User: My target is a DUF3168 domain-containing protein from Coriobacteriaceae, and the site is a set of strands with their neighbouring loops.

Target sequence: MSTPDSTLDRIREALETVDDVVFYGTAAGLHESDPWDYTVFSREETRAKDNLTGFTNVYSVAMVRESYVPDGAAAEVIGAMTAIPGMRLDHGTAIGYYYTTKPGTKDVVEMMTLRFVKAVKS

Starting nanobody: QVQLVETGGGLVQAGGSLRLSCATSGFTIKDAVMGWYRQAPGKERELVASIIVFGFTMYADSVKGRFTISRDNAKNTISLEMNSLKPDDTAVYYCNIRQRGANGEENWGQGTQVTVSS

Structure prediction before any mutation:
């Protein structure tokens, strides 16, 4: 159970302004016959800072489409995510585009991936 | 030169478990889509599970809740833990890697046989 102040709740709310279907961790309720048109987010890792003065949380976001990821989608996701206090795009990771087969079909889906970081004081 | 080697196949009774492993060399798997496909006799090869650069996973409906794909970037391996196996899971299982981008290089392993008896 999360509180209204949890970062994961804020991430979900932010991504729901950009996409109609948002999952945490995996698209567990999505079936092969459904349109694969969604965004998924998760916690990737937490890094302790030197001398243990705090932590950096890393969050990953993937937008999945059976057709093209729309022009401007990256900017919309970045805008929504960075409105969360302390959340910033991870500059060490490129925005990636990946292709895989939709299960149960031969159709190829496009996945746009982004990585965000947020410092957490101890 | 990219090489993929599957291990862990075999004969198992229905309800049993197996863990497949795919050792990769000649490429760092950090920035790729990796997956397991299977092909039963007389059928087309189908995606079973895939995992991408940040650990997002996808599964065929027929294996959700029973199979788990995982990746170990330090060991350059991916694995498929298969639980509650059914005779319908009998197939040759292939490891696959696809590099980033629309023109990303795709590589396949030689396959490992999984046979589930009733």
């Amino acid at each position: 159970m999360s509180t209204p102040d949890s970062t994961l709740d804020r991430i979900r709310e932010a991504l729901e302004t950009v996409d109609d279907v948002v999952f945490y961790g995996t698209a567990a309720g999505l079936h092969e016959s459904d349109p694969w048109d969604y965004t998924v987010f998760s916690r990737e890792e937490t890094r302790a800072k030197d001398n243990l003065t705090g932590f950096t949380n890393v969050y990953s976001v993937a937008m999945v489409r059976e057709s093209y990821v729309p022009d401007g989608a990256a900017a919309e996701v970045i805008g929504a995510m960075t409105a969360i206090p302390g959340m910033r795009l991870d500059h060490g990771t490129a925005i990636g585009y990946y292709y895989t087969t939709k299960p149960g079909t031969k159709d190829v889906v496009e996945m746009m991936t982004l990585r965000f970081v947020k410092a957490v004081k101890s | 030169q990219v090489q993929l080697v599957e291990t862990g196949g075999g004969l198992v009774q229905a309800g049993g478990s197996l863990r497949l492993s795919c050792a990769t060399s000649g490429f760092t798997i950090k920035d790729a889509v990796m997956g397991w496909y299977r092909q039963a006799p007389g059928k087309e090869r189908e995606l079973v599970a895939s995992i991408i650069v940040f650990g997002f996973t996808m599964y065929a409906d027929s294996v959700k809740g029973r199979f788990t794909i995982s990746r170990d970037n330090a060991k350059n391996t991916i694995s498929l833990e298969m639980n509650s196996l059914k005779p319908d899971d009998t197939a040759v299982y292939y490891c696959n890697i696809r590099q980033r981008g629309a023109n990303g290089e795709e590589n396949w392993g030689q396959g490992t046989q999984v046979t589930v008896s009733s």

How do the two meet?

Model: The binder's CDR2 lies against the strands, CDR3 runs beside target Y97 to Y99, and the framework reaches the loops. All structures and outcomes here are predictions, with no binding measurements behind them. Numbering is sequential along each chain, not an antibody scheme. Each design is compared with the baseline, the best binder so far.

User: What is your verdict on F to Y at position 56 with A to L at position 102: a help, a hindrance, or neither?

Model: A predicted help, making this the baseline. Binder F56 lies against target V40, F41 and S60 to A62. Y56 keeps V40 and picks up target Y38, including a hydrogen bond, which suits a ring bearing a hydroxyl. L102, like alanine, touches target Y99. Binder D31 loses its hydrogen bond to target Y98, and binder M58 leaves target T100. Neither substitution can take sole credit.

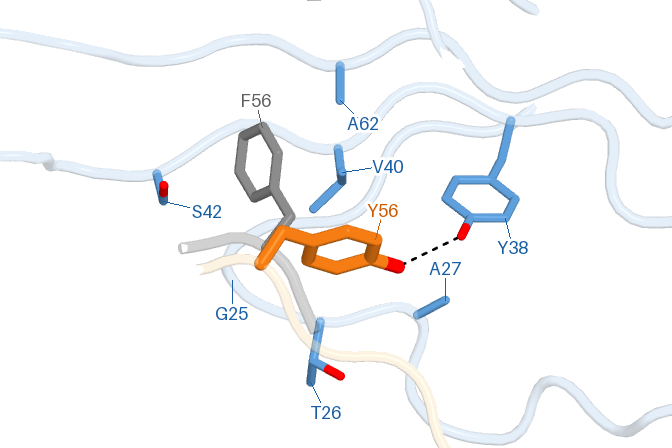
F to Y at position 56, with the old side chain gray, the new one orange, and target residues including Y38 and V40 blue. In every panel, a dashed line is a polar contact in that particular model; the description keeps to bonds found in a majority of the models.

User: Would I to L at position 52 with M to I at position 58 be a step backward?

Model: Yes, predicted binding worsens sharply. L52 still meets target M111, while I58 keeps target W36 and trades M111 for P103. Binder Y56 even gains target G25 and T26, so the contacts don't explain such a large drop.

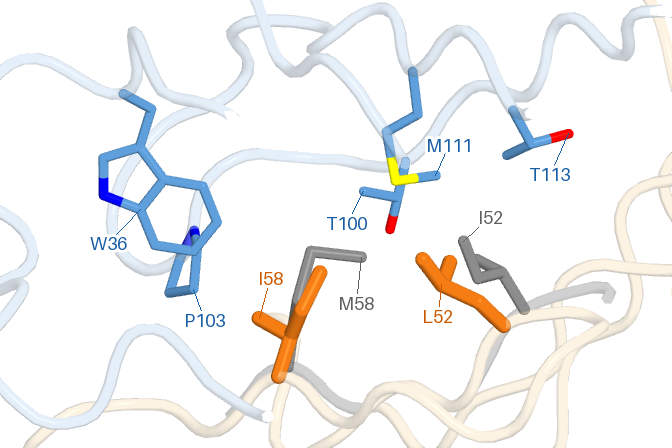
I to L at position 52 and M to I at position 58, with target W36, P103 and M111.

User: With A to F at position 32 and Y to M at position 56, would the complex be more or less stable?

Model: Less stable, as modelled. A32 grazes target Y98, and F32 finds no lasting partner. M56 touches target V40, S60 and V61 but gives up Y38. That loss may outweigh the new contacts that binder T57 and M58 make with target T26 and T100.

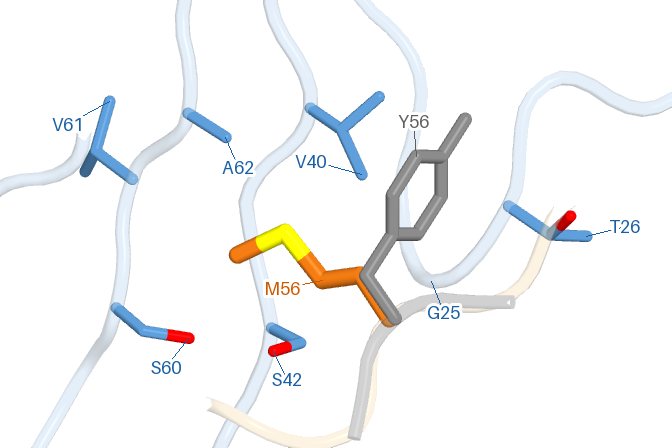
Y to M at position 56, with target V40, S60 and V61.

User: Do A to W at position 32 and F to L at position 54 help or hinder?

Model: They are predicted to hinder greatly. No reliable bound arrangement emerges, so the new contacts are unknown. Binder F54 covers target S60, A62 and T113; leucine may cover them poorly, or tryptophan may crowd CDR1.

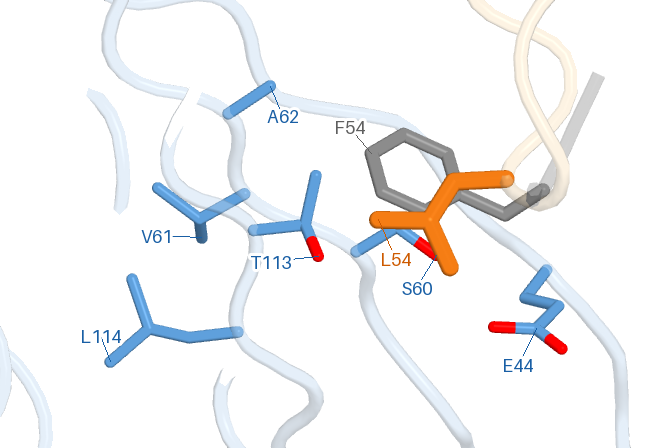
F to L at position 54, with target S60, A62 and T113.

User: Would V to G at position 53 with M to I at position 58 set the binder back?

Model: No, it is a predicted step forward and becomes the baseline. G53 gives up most of valine's contact with target Y98 and T113. I58 again sits against target W36 and P103, and binder S50 gains a hydrogen bond to target T100. Since I58 is acceptable here, L52 may be what hurts the earlier pairing, though glycine could also be compensating.

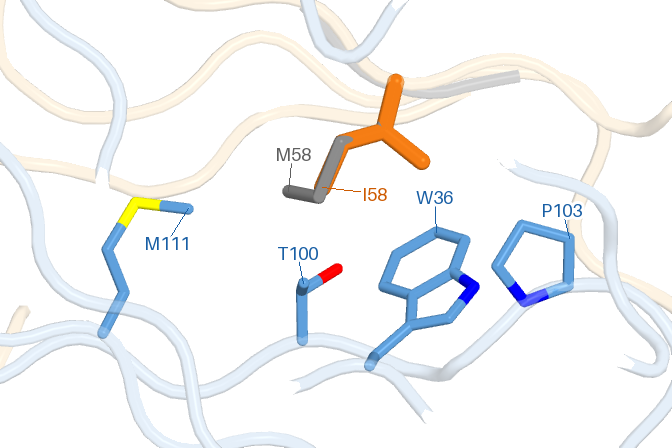
M to I at position 58, with target W36, T100 and P103.

User: If I to M at position 58 and R to N at position 98 go in, is the complex more or less stable?

Model: Far less stable by prediction, with no dependable placement. The design removes I58 from target W36 and P103, and R98 from the fringe of target Y99 and V108. Earlier baselines tolerate methionine, which casts suspicion on asparagine.

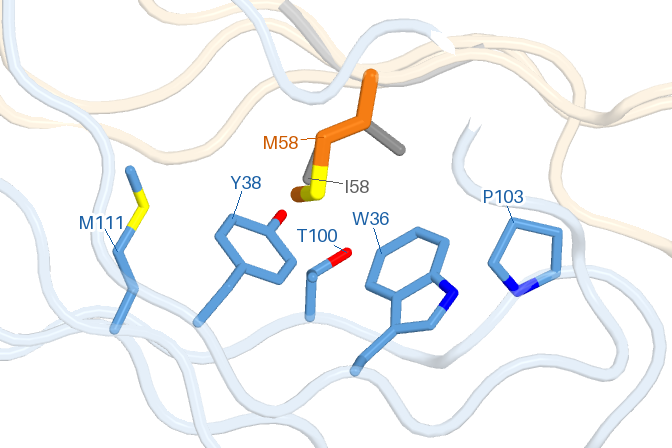
I to M at position 58, with target W36, P103 and M111.

User: Your verdict on G to Y at position 53 with L to T at position 102?

Model: A major hindrance in the prediction, which leaves the binder's position uncertain. Tyrosine may be too bulky where glycine skims target Y98, and the smaller, polar threonine may replace leucine poorly against target Y99.

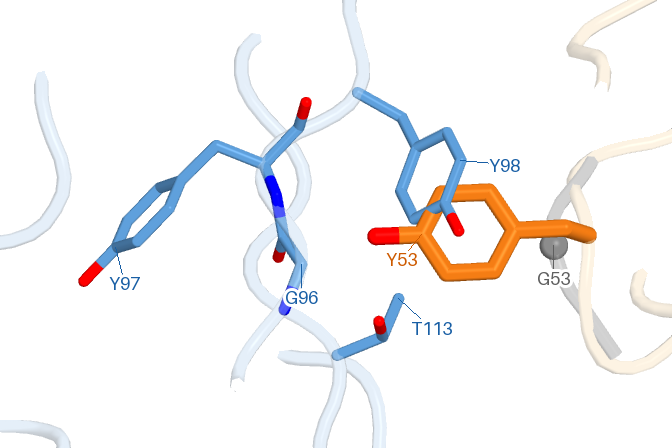
G to Y at position 53, overlaid on the baseline pose, with target Y97, Y98 and T113.

User: Would F to Y at position 54 with I to T at position 58 be a step backward?

Model: Yes, expected binding falls steeply, and no trustworthy complex emerges. Both substitutions put hydroxyls on nonpolar packing positions: binder 54 against target E44, S60 and T113, and binder 58 against target W36 and P103. Burying either without a partner could be costly.

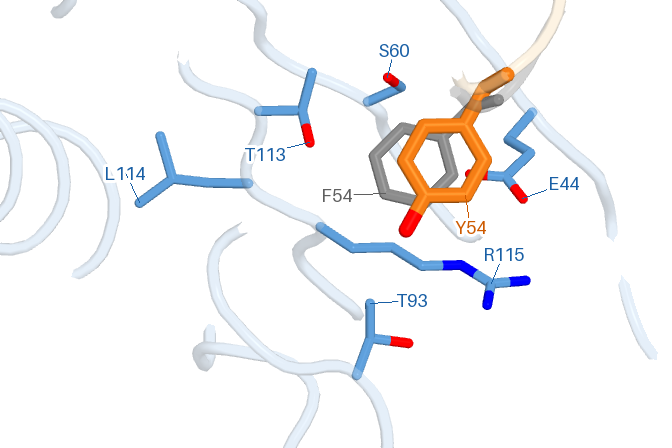
F to Y at position 54, with target E44, S60 and T113.

User: Would Y to F at position 56 and I to M at position 58 make the complex more or less stable?

Model: Less stable, as computed. F56 retains the packing against target Y38, V40 and M111 but cannot form the hydrogen bond to Y38. M58 keeps target W36 and exchanges P103 for T100. Binder Y37 and S50 also lose their hydrogen bonds to target T101 and T100, so missing polar contacts are a plausible cause.

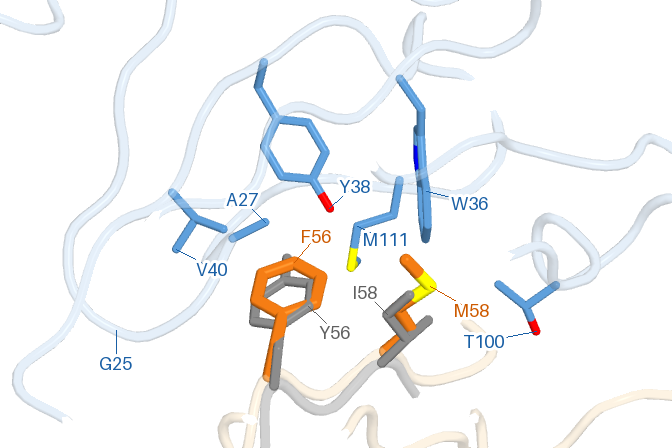
Y to F at position 56 and I to M at position 58, with target W36, Y38 and T100.

User: Are F to W at position 54 and L to F at position 102 a help, a hindrance, or neither?

Model: A help to predicted binding, and both enter the baseline. W54 keeps target E44, S60 and T113, adds A62, and hydrogen-bonds to S42. Its broad ring and NH donor seem suited to this partly polar patch. F102 takes leucine's place against target Y99, which binder R98 now also rests on. Either substitution could contribute.

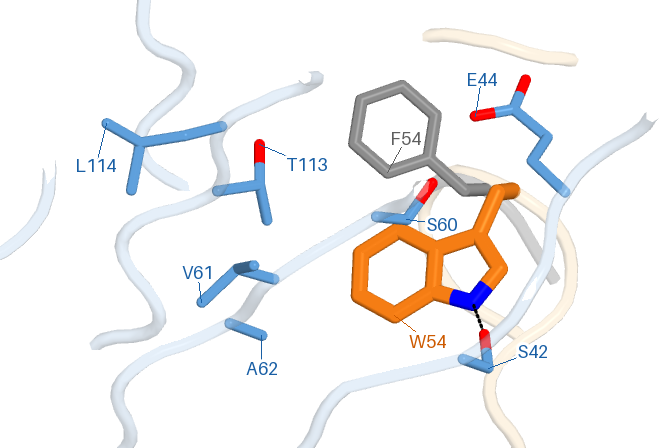
F to W at position 54, with target S42, E44, A62 and T113.

User: Would R to V at position 98 with R to M at position 100 lose ground?

Model: Yes, a great deal by prediction, and the binder has no clear placement. In the baseline, R98 lies along target Y99, and R100 along target G96 and Y98. Arginine's long chain and flat, charged tip suit aromatic neighbours, which the replacements may match less well.

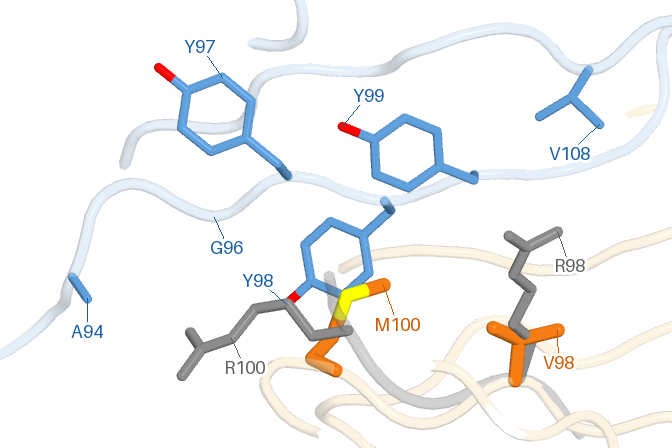
R to V at position 98 and R to M at position 100, overlaid on the baseline pose, with target Y98 and Y99.

User: With D to Y at position 31 and W to F at position 54, does stability rise or fall?

Model: Predicted stability falls. Y31, like aspartate, only brushes target Y98. F54 loses target A62 and the hydrogen bond to S42, while binder R98 loses its packing with target Y99. This points toward tryptophan mattering, without isolating it.

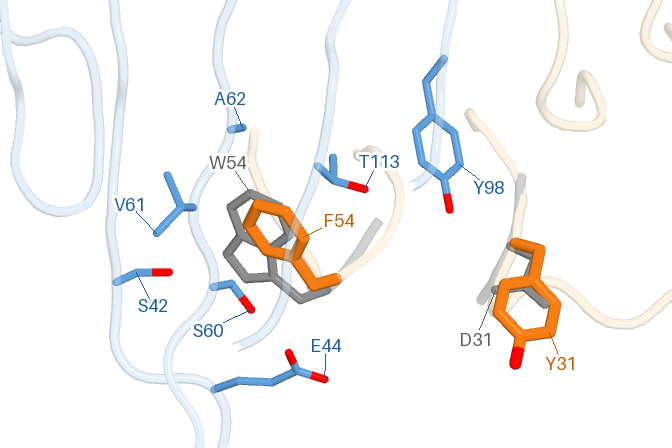
D to Y at position 31 and W to F at position 54, with target S42, A62 and Y98.

User: How do you judge Y to F at position 56 with G to K at position 101?

Model: A severe predicted hindrance, without a reliable structure. F56 lacks the hydroxyl for target Y38, but the earlier design restoring it suffers less. Binder G101 forms a backbone hydrogen bond with target Y97, and adding a side chain may disturb that pairing.

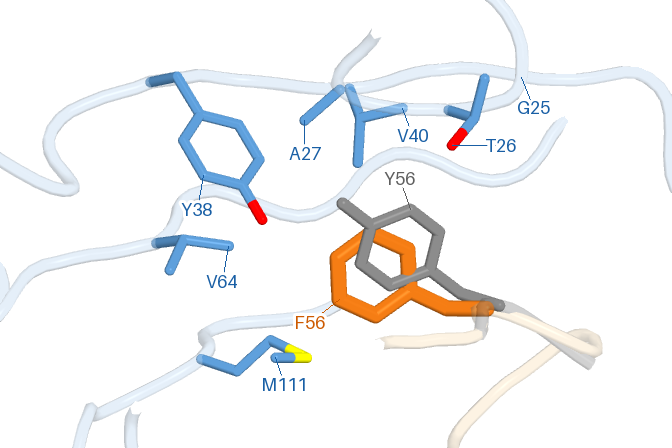
Y to F at position 56, overlaid on the baseline pose, with target Y38 and V40.

User: Is W to K at position 54 with G to W at position 101 a step backward?

Model: Yes, modelled binding is much worse, and the new contacts cannot be trusted. Lysine might seem to complement target E44, but it sacrifices the ring's broad surface. W101 may also disrupt the backbone pairing with target Y97.

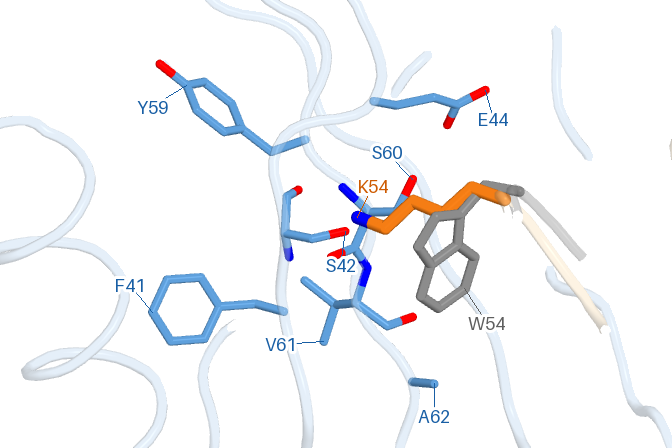
W to K at position 54, overlaid on the baseline pose, with target S42, E44 and S60.

User: Would W to N at position 54 and F to Y at position 102 leave the complex more or less stable?

Model: Much less stable in the prediction, with no settled binding mode. Asparagine can form hydrogen bonds but probably cannot span target S42, A62 and T113 as tryptophan does. The effect of the added hydroxyl near target Y99 cannot be separated out.

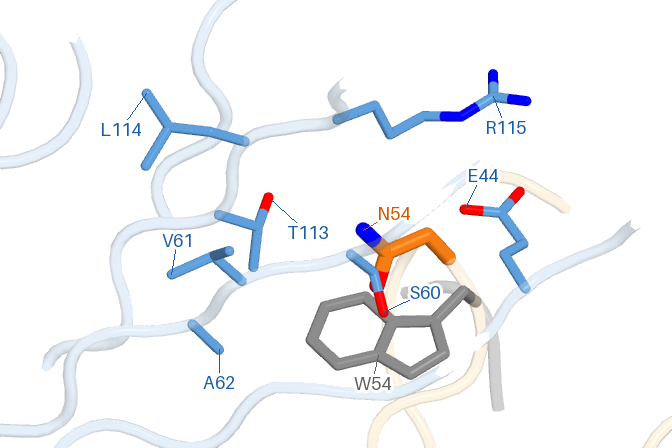
W to N at position 54, with target S60, A62 and T113.

User: Do S to H at position 50 and F to P at position 102 help, hinder, or neither?

Model: They hinder predicted binding badly. H50 keeps serine's hydrogen bond to target T100 and adds packing there, and P102 still touches target Y99. Binder L47 loses target T101, but the contacts hardly explain the drop. Histidine may crowd the interface, or proline may strain CDR3.

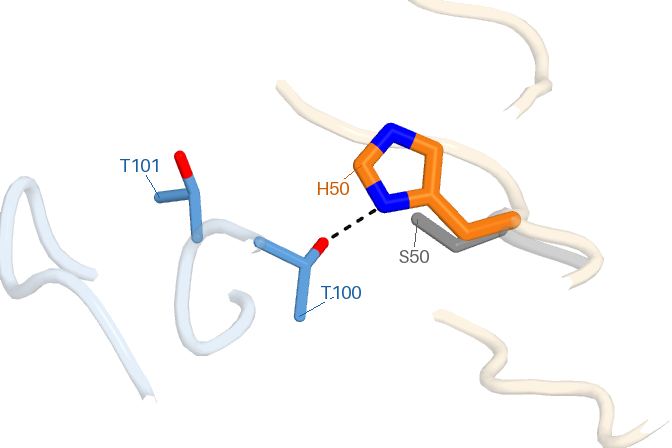
S to H at position 50, with target T100 and T101.

User: Would I to V at position 52 with G to A at position 101 be a setback?

Model: Yes, a large predicted one, with no convincing pose. Valine shortens a side chain that reaches target Y98 and M111. Alanine adds only a methyl beside target Y97, yet the loop may need a backbone shape that glycine adopts more easily.

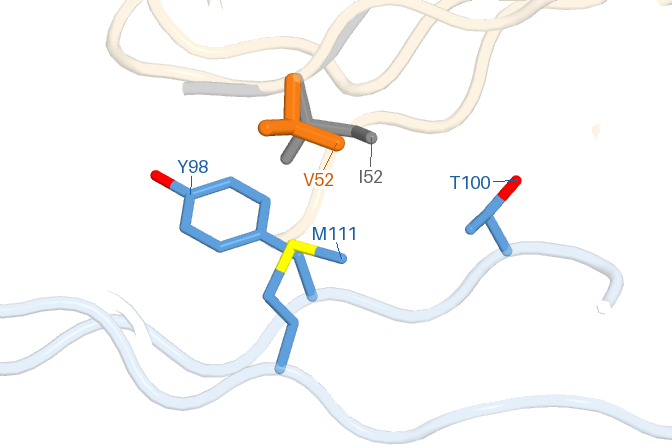
I to V at position 52, overlaid on the baseline pose, with target Y98 and M111.

User: With I to F at position 52 and F to L at position 102, is the complex more or less stable?

Model: About equally stable, as modelled, so the baseline stays. F52 keeps target Y98 and M111 and adds T100, while binder W54 gains target Y98 and M111. L102 still meets target Y99. The substitutions may each be neutral, or they may cancel.

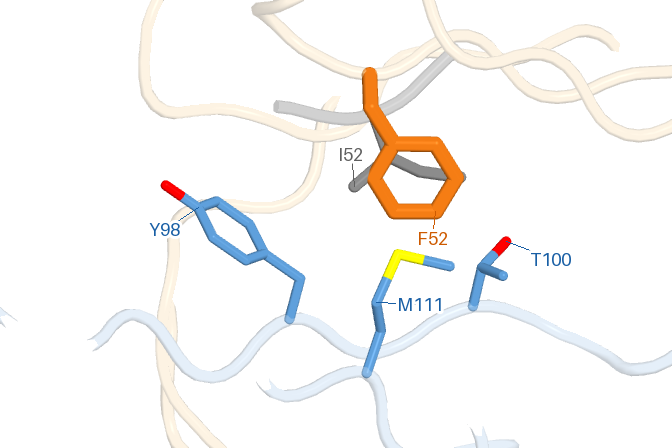
I to F at position 52, with target Y98, T100 and M111.

User: Which design is best overall, and what does this target want?

Model: The best carries G53, W54, Y56, I58 and F102. It is predicted to bind far better than the starting nanobody, with moderate confidence in its interface.

Its sequence: QVQLVETGGGLVQAGGSLRLSCATSGFTIKDAVMGWYRQAPGKERELVASIIGWGYTIYADSVKGRFTISRDNAKNTISLEMNSLKPDDTAVYYCNIRQRGFNGEENWGQGTQVTVSS

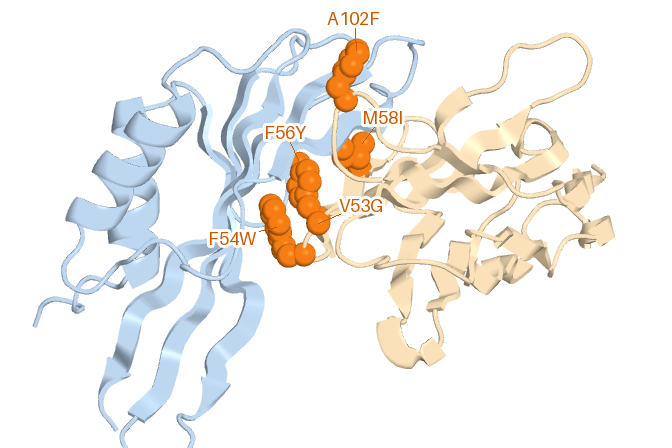
The whole final complex, with the target pale blue, the binder pale orange, and side chains that differ from the start as orange spheres.

In CDR2, the predictions favor aromatic residues that also form hydrogen bonds: W54 with target S42, and Y56 with target Y38. Around them, they favor hydrophobic packing, with isoleucine or perhaps phenylalanine at 52 against target Y98 and M111, and isoleucine at 58 against target W36 and P103, paired with glycine at 53. A small serine at 50 supplies the hydrogen bond to target T100.

In CDR3, they favor glycine at 101 for backbone pairing with target Y97, arginines at 98 and 100 beside the target's tyrosines, and phenylalanine or leucine at 102 against target Y99. The framework, never varied here, also takes part: binder Y37 and L47 meet target T101, while binder D61 and K64 reach the target loop from L30 to E32.

The predictions disfavor designs with nonaromatic residues at 54, no tyrosine at 56, a side chain at 101, extra bulk at 50 or 53, leucine or valine at 52, threonine at 58, or threonine or proline at 102. Because every design changes two positions together, these single-position preferences remain inferences.